The target was the antibiotic biosynthesis monooxygenase from Rhodococcus.

Target sequence: MKYIRLNGRMTFEPKHFEEVAKICHINAEDARQHPGLLEYSFWANAAKDTIYIHEHYADNDALINHLNNMNSGAVTRLLELVTLGTMECAAEDCPETRAALEAFGSPVNYYTPLARR

Starting nanobody, numbered sequentially along the chain: EVQLVESGGGLVQPGGSLTLSCAASGFAVSESVMAWYRQAPGKKRELVAGIYRDGSTGYMDSVKGRFTISRDNAKNSVYLQMNSLRAEDTAVYYCATDRMDFGLPDGKAKLEILWGQGTLVTVSS

Predicted complex (target, then binder):
């Protein structure tokens, strides 16, 4: 089993917070239907100009399925409002996973297992 | 229009070497993830090697140490150097780039792999 863990941040002007939050709710609700998506959550800071994103996939197929089922209108609008930060990916060394993440277009820092219990 | 054109395939003996080339147009290879896939008869296409935006590379286990992916940004081209070839390396090899498409009519995003026409590599004694 090759769990994929992603952490990321979106930054945006606070005046856009309400619209960004609405999109995050839509994306979180839609993601409930995506098999193998174990965590998909959005967390706001106090200033409401940054959202932390936490994602956890059971395997590469779960990641691919999520990417192929995102609401394109919601994602497109989100990308107009926010700046995506570098994604921090912790996963087994898997070229297909890295290629899929790179296809999304955000920079990715990729980390492989060192120690875990 | 995005276009990928592979070349360099042919017949080679086991233990031999071959270099595949991929000329890209319509986008910059330096700003994209680029990959080589292969498809043997009766098998699914599988990723063989990838080169990422930061220049790092990844390989499937069966080709590690034998194959090397590289790119030349000035020529907008990607290469696969194949050494110590084996019969199981016989396949059509495809140059590819992965991208997200957000403009589909069904309202869903899609991870697409854009392919060239392929080049046949046959490893046979």
């Amino acid at each position: 089993m090759k769990y994929i863990r992603l952490n990321g941040r979106m930054t945006f002007e606070p005046k856009h917070f309400e619209e960004v939050a609405k999109i995050c709710h839509i994306n979180a609700e839609d993601a409930r239907q995506h098999p193998g998506l174990l965590e998909y959550s959005f967390w706001a800071n106090a200033a409401k100009d940054t959202i932390y994103i936490h994602e956890h996939y059971a395997d590469n197929d779960a990641l691919i399925n999520h990417l192929n089922n995102m609401n394109s209108g919601a994602v497109t609008r989100l990308l107009e409002l926010v700046t995506l930060g570098t994604m921090e990916c912790a996963a087994e060394d898997c070229p297909e996973t890295r290629a899929a993440l790179e296809a999304f277009g955000s920079p990715v820092n990729y980390y492989t297992p060192l120690a875990r219990r | 229009e995005v276009q990928l054109v592979e070349s360099g395939g042919g017949l080679v003996q086991p233990g031999g070497s071959l270099t595949l080339s991929c000329a890209a147009s319509g986008f910059a290879v330096s700003e994209s993830v680029m990959a080589w896939y292969r498809q043997a008869p009766g098998k699914k296409r599988e990723l063989v090697a990838g080169i990422y935006r930061d220049g790092s590379t990844g390989y499937m286990d069966s080709v590690k140490g034998r194959f090397t992916i590289s790119r030349d940004n000035a020529k907008n081209s990607v290469y696969l150097q194949m050494n110590s070839l084996r019969a199981e390396d016989t396949a059509v090899y495809y140059c590819a780039t992965d991208r997200m498409d957000f403009g589909l009519p069904d309202g869903k995003a899609k991870l697409e792999i854009l392919w060239g026409q392929g080049t046949l590599v046959t490893v046979s004694s």

All structures and binding effects described here are predictions and may be mistaken.

The first variant carried Asp106Ile in the binder's CDR3 and ranked far lower than its parent, the starting design. Asp106 had made no lasting contact with the target, yet with isoleucine the binder could not be placed reliably. The contacts did not explain this loss.

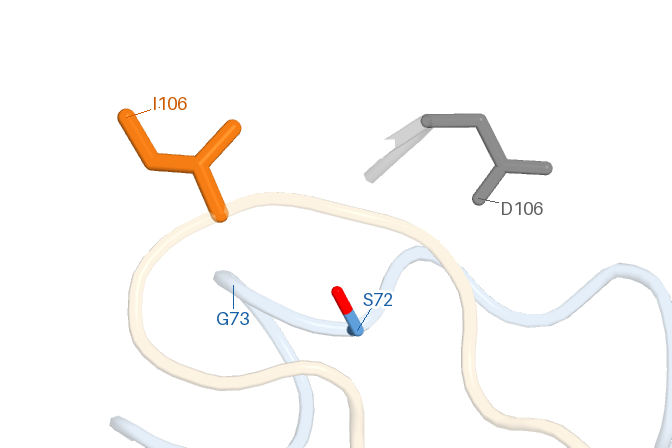
Asp106Ile overlaid on the parent's pose, with the old side chain in gray, the new one in orange, and target Ser72 and Gly73 in blue. These views use one predicted model apiece and draw its polar contacts as dashes; the text follows the consensus of the predictions, so the two can differ.

Pro105Arg, one position earlier, ranked higher and became the new parent. Neither residue touched the target steadily, and binder Gly107 lost a hydrogen bond to target Ser72. Proline restricts the backbone, so its removal may have let the loop settle more comfortably.

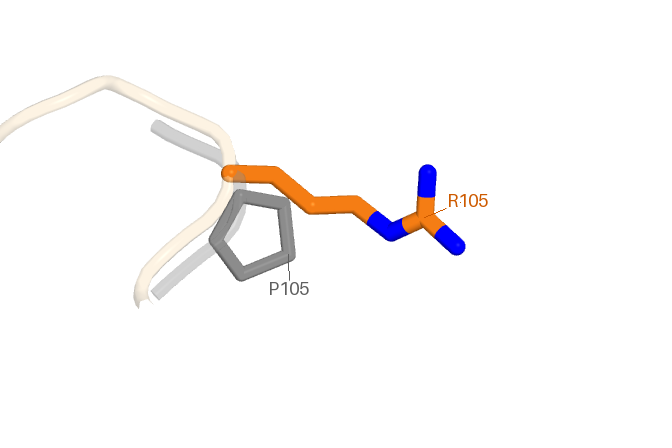
Pro105Arg, with no target residue close enough to draw.

Asp106Ile was then made beside Arg105, and it again ranked far worse. As before, the aspartate had no steady target partner and the variant had no dependable pose, suggesting an indirect effect, perhaps on loop shape.

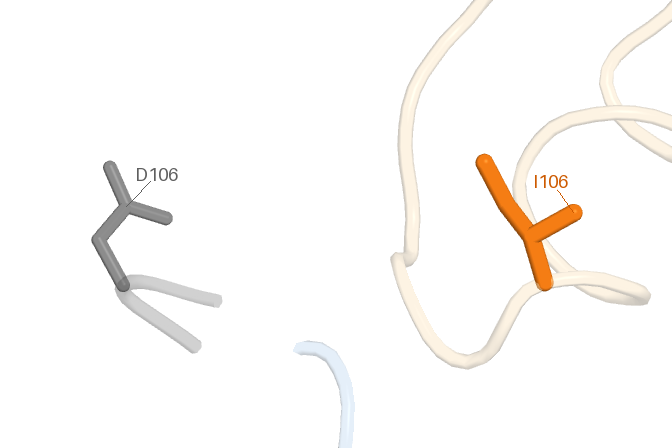
Asp106Ile overlaid on the parent's pose, with no target residue in range.

The next variant combined Val33Ile in CDR1 with Tyr52Lys and Tyr59Val in CDR2, and ranked much lower. In the parent, Val33 rested against target Ala99 and Glu102, while Tyr59 only grazed target Pro95. Binder Tyr52 hydrogen-bonded to the backbone of that proline and lay against target Arg98 and Glu102. The variant's binding position was uncertain, and the loss could not be assigned to one substitution.

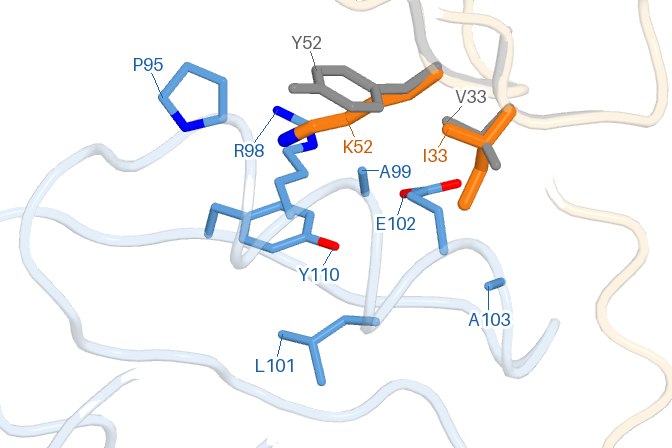
Tyr52Lys and Val33Ile overlaid on the parent's pose, near target Pro95, Arg98, Ala99 and Glu102.

With Ser56Arg in CDR2, the design ranked far worse. The serine had hydrogen-bonded to target Arg98, and no reliable complex emerged with arginine. A long, positive side chain probably fitted poorly beside another arginine, through size, charge or both.

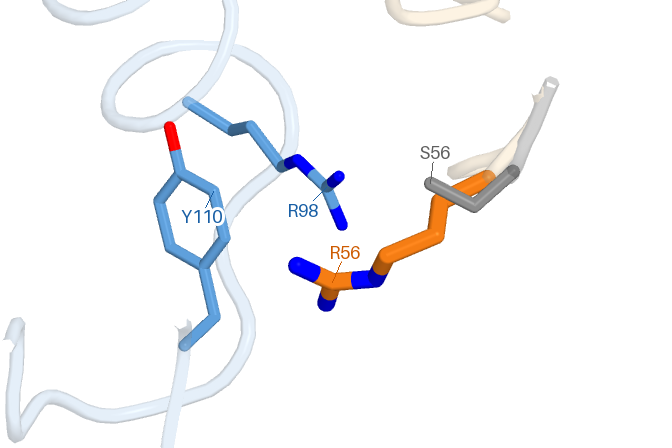
Ser56Arg overlaid on the parent's pose, with target Arg98 and Tyr110.

Phe102Leu in CDR3 ranked far below the parent. Phenylalanine had nestled against target Val75 and Phe104, with its backbone hydrogen-bonded to target Ser72. Leucine kept only the Val75 contact, and was probably too small to span this hydrophobic patch. Elsewhere, binder Gly107 regained a hydrogen bond to target Ser72, but binder Lys64 lost its salt bridge to target Asp93.

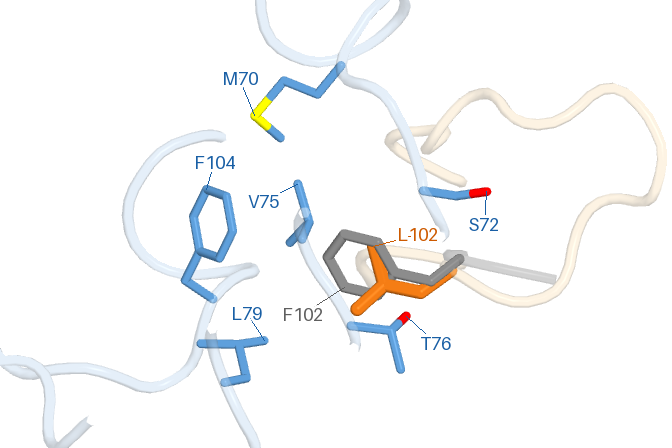
Phe102Leu among target Ser72, Val75, Leu79 and Phe104.

Tyr52Thr ranked much worse and left the binder without a well-defined pose. Threonine retains a hydroxyl, but was presumably too short to reach the backbone of target Pro95 or to cover target Arg98 and Glu102 as the ring had.

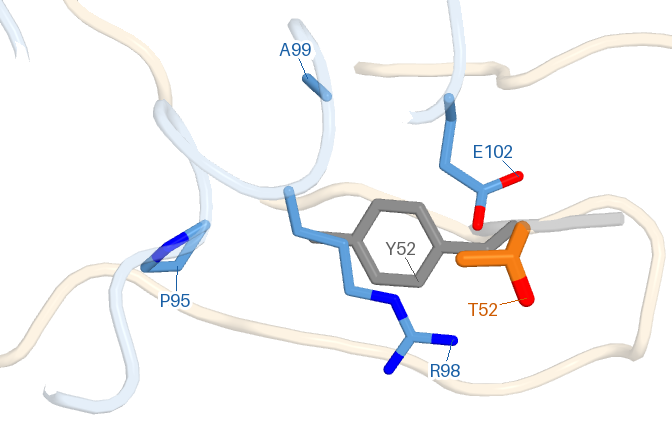
Tyr52Thr overlaid on the parent's pose, with target Pro95, Arg98, Ala99 and Glu102.

Made alone, Tyr52Lys ranked far lower. Although lysine could in principle pair with target Glu102, no convincing complex was predicted, and a flexible chain seemed a poor replacement for tyrosine's flat surface. This substitution could have sufficed to cause the earlier triple variant's decline, though the other two were not thereby shown to be harmless.

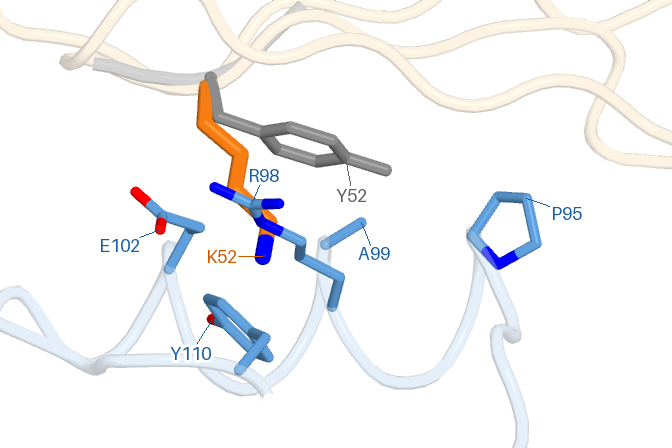
Tyr52Lys overlaid on the parent's pose, near target Pro95, Arg98 and Glu102.

A variant joining Tyr52Phe and Asp54Asn in CDR2 with Lys110Thr in CDR3 ranked far worse. It lacked the hydroxyl that had bonded to target Pro95 and the negative charge that had paired with target Arg98, whereas binder Lys110 had merely brushed target Leu67 and Asn68. The CDR2 changes were plausible causes, but neither was isolated, and the pose was too uncertain to reveal new contacts.

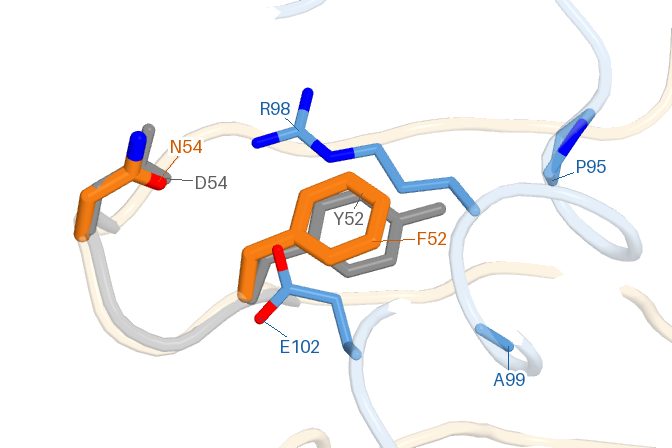
Tyr52Phe and Asp54Asn overlaid on the parent's pose, with target Pro95, Arg98, Ala99 and Glu102.

Asp98Leu, Gly103Asn and Asp106Ile, all in CDR3, together ranked better and were carried forward. Binder Asp98 had only skimmed target Ala99, Ala100 and Ala103, whereas leucine settled against Ala99, arguably a better match for that nonpolar surface. At binder position 103, a glancing contact with target Ser72 became a hydrogen bond from the asparagine's backbone. Binder Ile106 had no steady contact, and the contacts did not show why it was now tolerated. No single substitution could be credited.

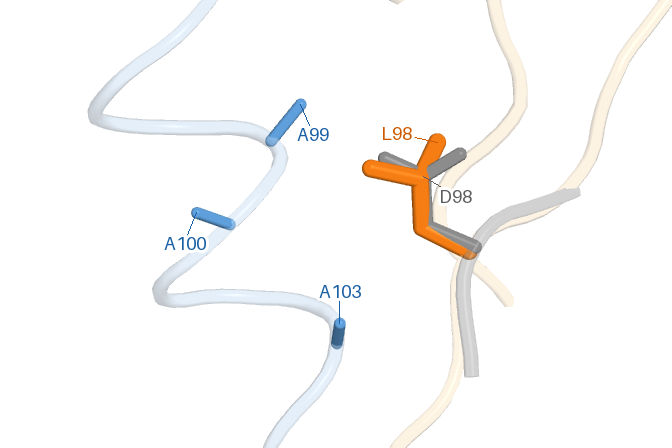
Asp98Leu facing target Ala99, Ala100 and Ala103.

On this new parent, Ser56Trp ranked much lower. Tryptophan lay against target Asp93 and Arg98, but the serine's hydrogen bond to Arg98 was gone, as was the salt bridge from binder Lys64 to Asp93. Taken with Ser56Arg, this suggested that bulky side chains disturbed the polar pairings here.

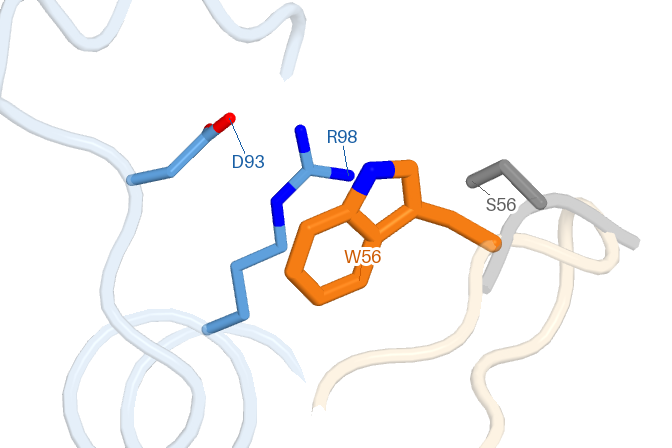
Ser56Trp beside target Asp93 and Arg98.

The combination of Tyr52Phe, Phe102Leu and Gly107Phe ranked far worse. Binder Phe52 preserved the ring's packing but lost the hydrogen bond to target Pro95. Binder Leu102 touched target Ser72 and Val75 but again missed Phe104. Binder Phe107 kept glycine's backbone bond to target Ser72, and binder Met60 gained contact with target Pro95. Phe102Leu had been costly alone and probably contributed, while the share of the others remained unknown.

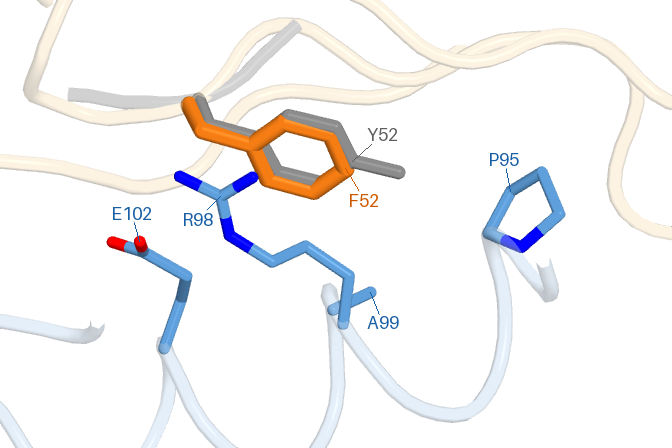
Tyr52Phe with target Pro95, Arg98, Ala99 and Glu102.

Ala109Thr in CDR3 ranked higher and became the parent. Threonine retained alanine's packing and backbone-to-backbone hydrogen bond with target Met70, then added hydrogen bonds to the backbones of target Leu67 and Met70 and contact with target Ser72. Binder Leu111 also came to rest against target Leu67. A small hydroxyl-bearing side chain apparently reached available backbone groups without disrupting the existing fit.

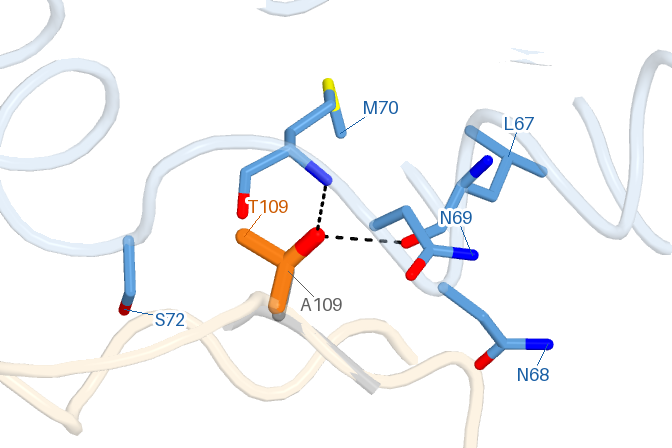
Ala109Thr alongside target Leu67, Asn68, Asn69, Met70 and Ser72.

Ala28Thr in CDR1 left the ranking essentially unchanged and was not kept. Neither residue engaged the target steadily, so the added hydroxyl had no evident partner there.

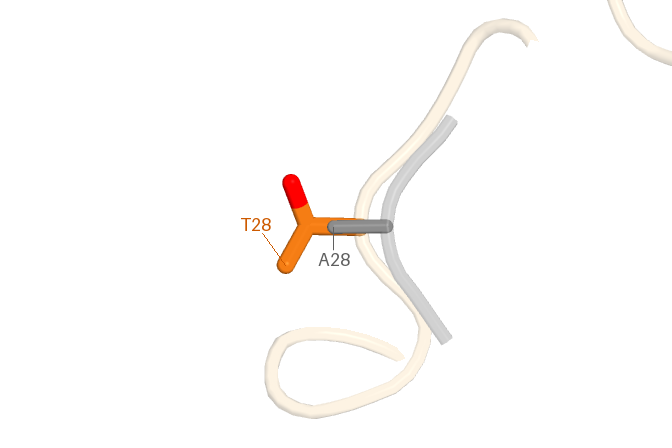
Ala28Thr, with no target residue near enough to show.

Asp101Asn in CDR3 ranked about level with the parent, which was retained. Neither side chain made a persistent target contact, and the charge appeared dispensable.

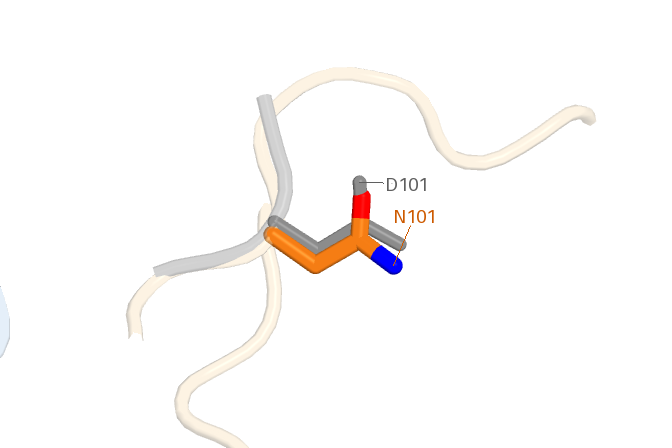
Asp101Asn, with no target residue within drawing distance.

With Tyr52Glu in CDR2 and Met100Tyr and Gly107Ser in CDR3, the next variant ranked far lower. Binder Glu52 formed a salt bridge with target Arg98, but lost tyrosine's hydrogen bond to target Pro95 and its packing against Arg98 and Ala99, and it set a negative charge against target Glu102. Nearby, binder Arg53 and Asp54 lost their salt bridges to target Glu102 and Arg98, respectively, and binder Ser56 lost its hydrogen bond to Arg98. Binder Tyr100 lay against target Leu67, Ala103 and Phe104 but lacked methionine's backbone hydrogen bond with Ala103, while binder Ser107 kept its backbone bond to target Ser72 and added another. Disruption of the CDR2 polar network by the glutamate was a likely cause, although no substitution was isolated.

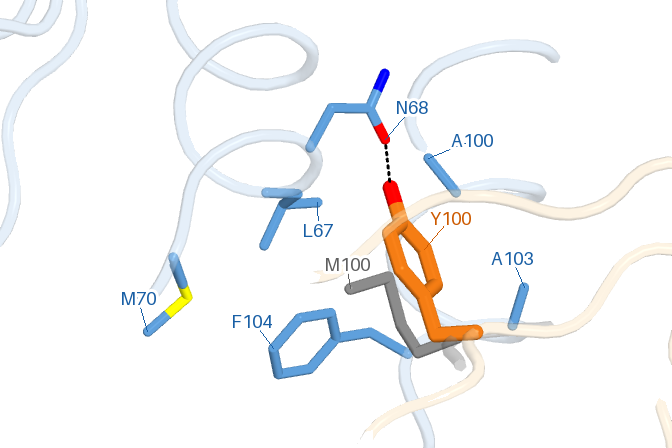
Met100Tyr among target Leu67, Met70, Ala100, Ala103 and Phe104.

Arg105Tyr ranked about the same as the parent and was not adopted. In this parent, Arg105 lay against target Thr76 and formed a salt bridge with target Glu80, while tyrosine held no steady contact. New hydrogen bonds from the backbones of binder Gly107 and Lys108 to target Ser72 may have compensated. Alternatively, the salt bridge added little, and the earlier gain came mainly from removing proline.

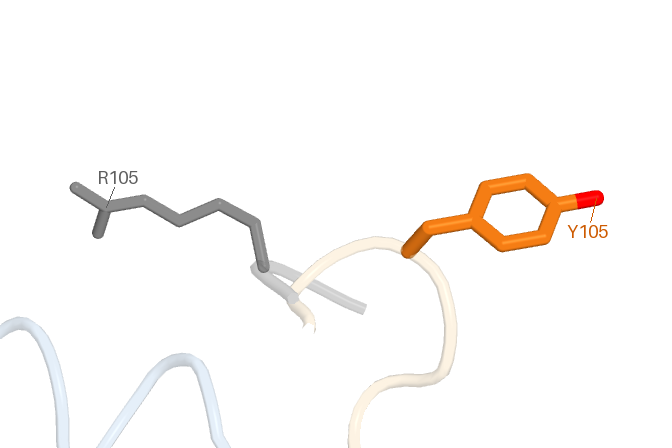
Arg105Tyr, with the parent overlaid on the variant's pose and no target residue close enough to draw.

The best design overall carried Asp98Leu, Gly103Asn, Pro105Arg, Asp106Ile and Ala109Thr, all in CDR3. It ranked far higher than the starting nanobody, and its interface was predicted with confidence.

Final sequence: EVQLVESGGGLVQPGGSLTLSCAASGFAVSESVMAWYRQAPGKKRELVAGIYRDGSTGYMDSVKGRFTISRDNAKNSVYLQMNSLRAEDTAVYYCATLRMDFNLRIGKTKLEILWGQGTLVTVSS

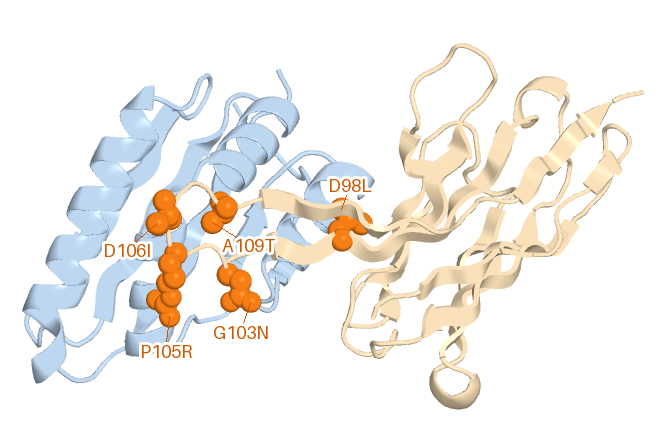
The final complex, with the target in pale blue, the binder in pale orange and the substituted side chains as orange spheres.

Against target residues 93 to 102, the predictions favored tyrosine at binder position 52, supplying both a ring and a hydrogen bond, and a small polar serine at 56. Around them, binder Arg53, Asp54 and Lys64 paired with target Glu102, Arg98 and Asp93, respectively, while binder Val33 and Leu47 added packing. The individual importance of these surrounding residues was not tested.

In CDR3, the predictions favored aromatic Phe102 against target Val75, Leu79 and Phe104, and binder Thr109 for hydrogen bonds to the target backbone. Binder Met100 and Leu111 provided further hydrophobic contact, while Gly107 and Lys108 bonded to target Ser72 and Asn69, respectively. Binder Leu98, Asn103 and Ile106 were favored as a set, and position 105 accepted arginine or tyrosine.

The binder changes predicted to weaken binding were short or charged residues at 52, bulky ones at 56, leucine at 102, and isoleucine at 106 without its companion substitutions. Phenylalanine at 52 was also suspect, although it was only tried in combinations.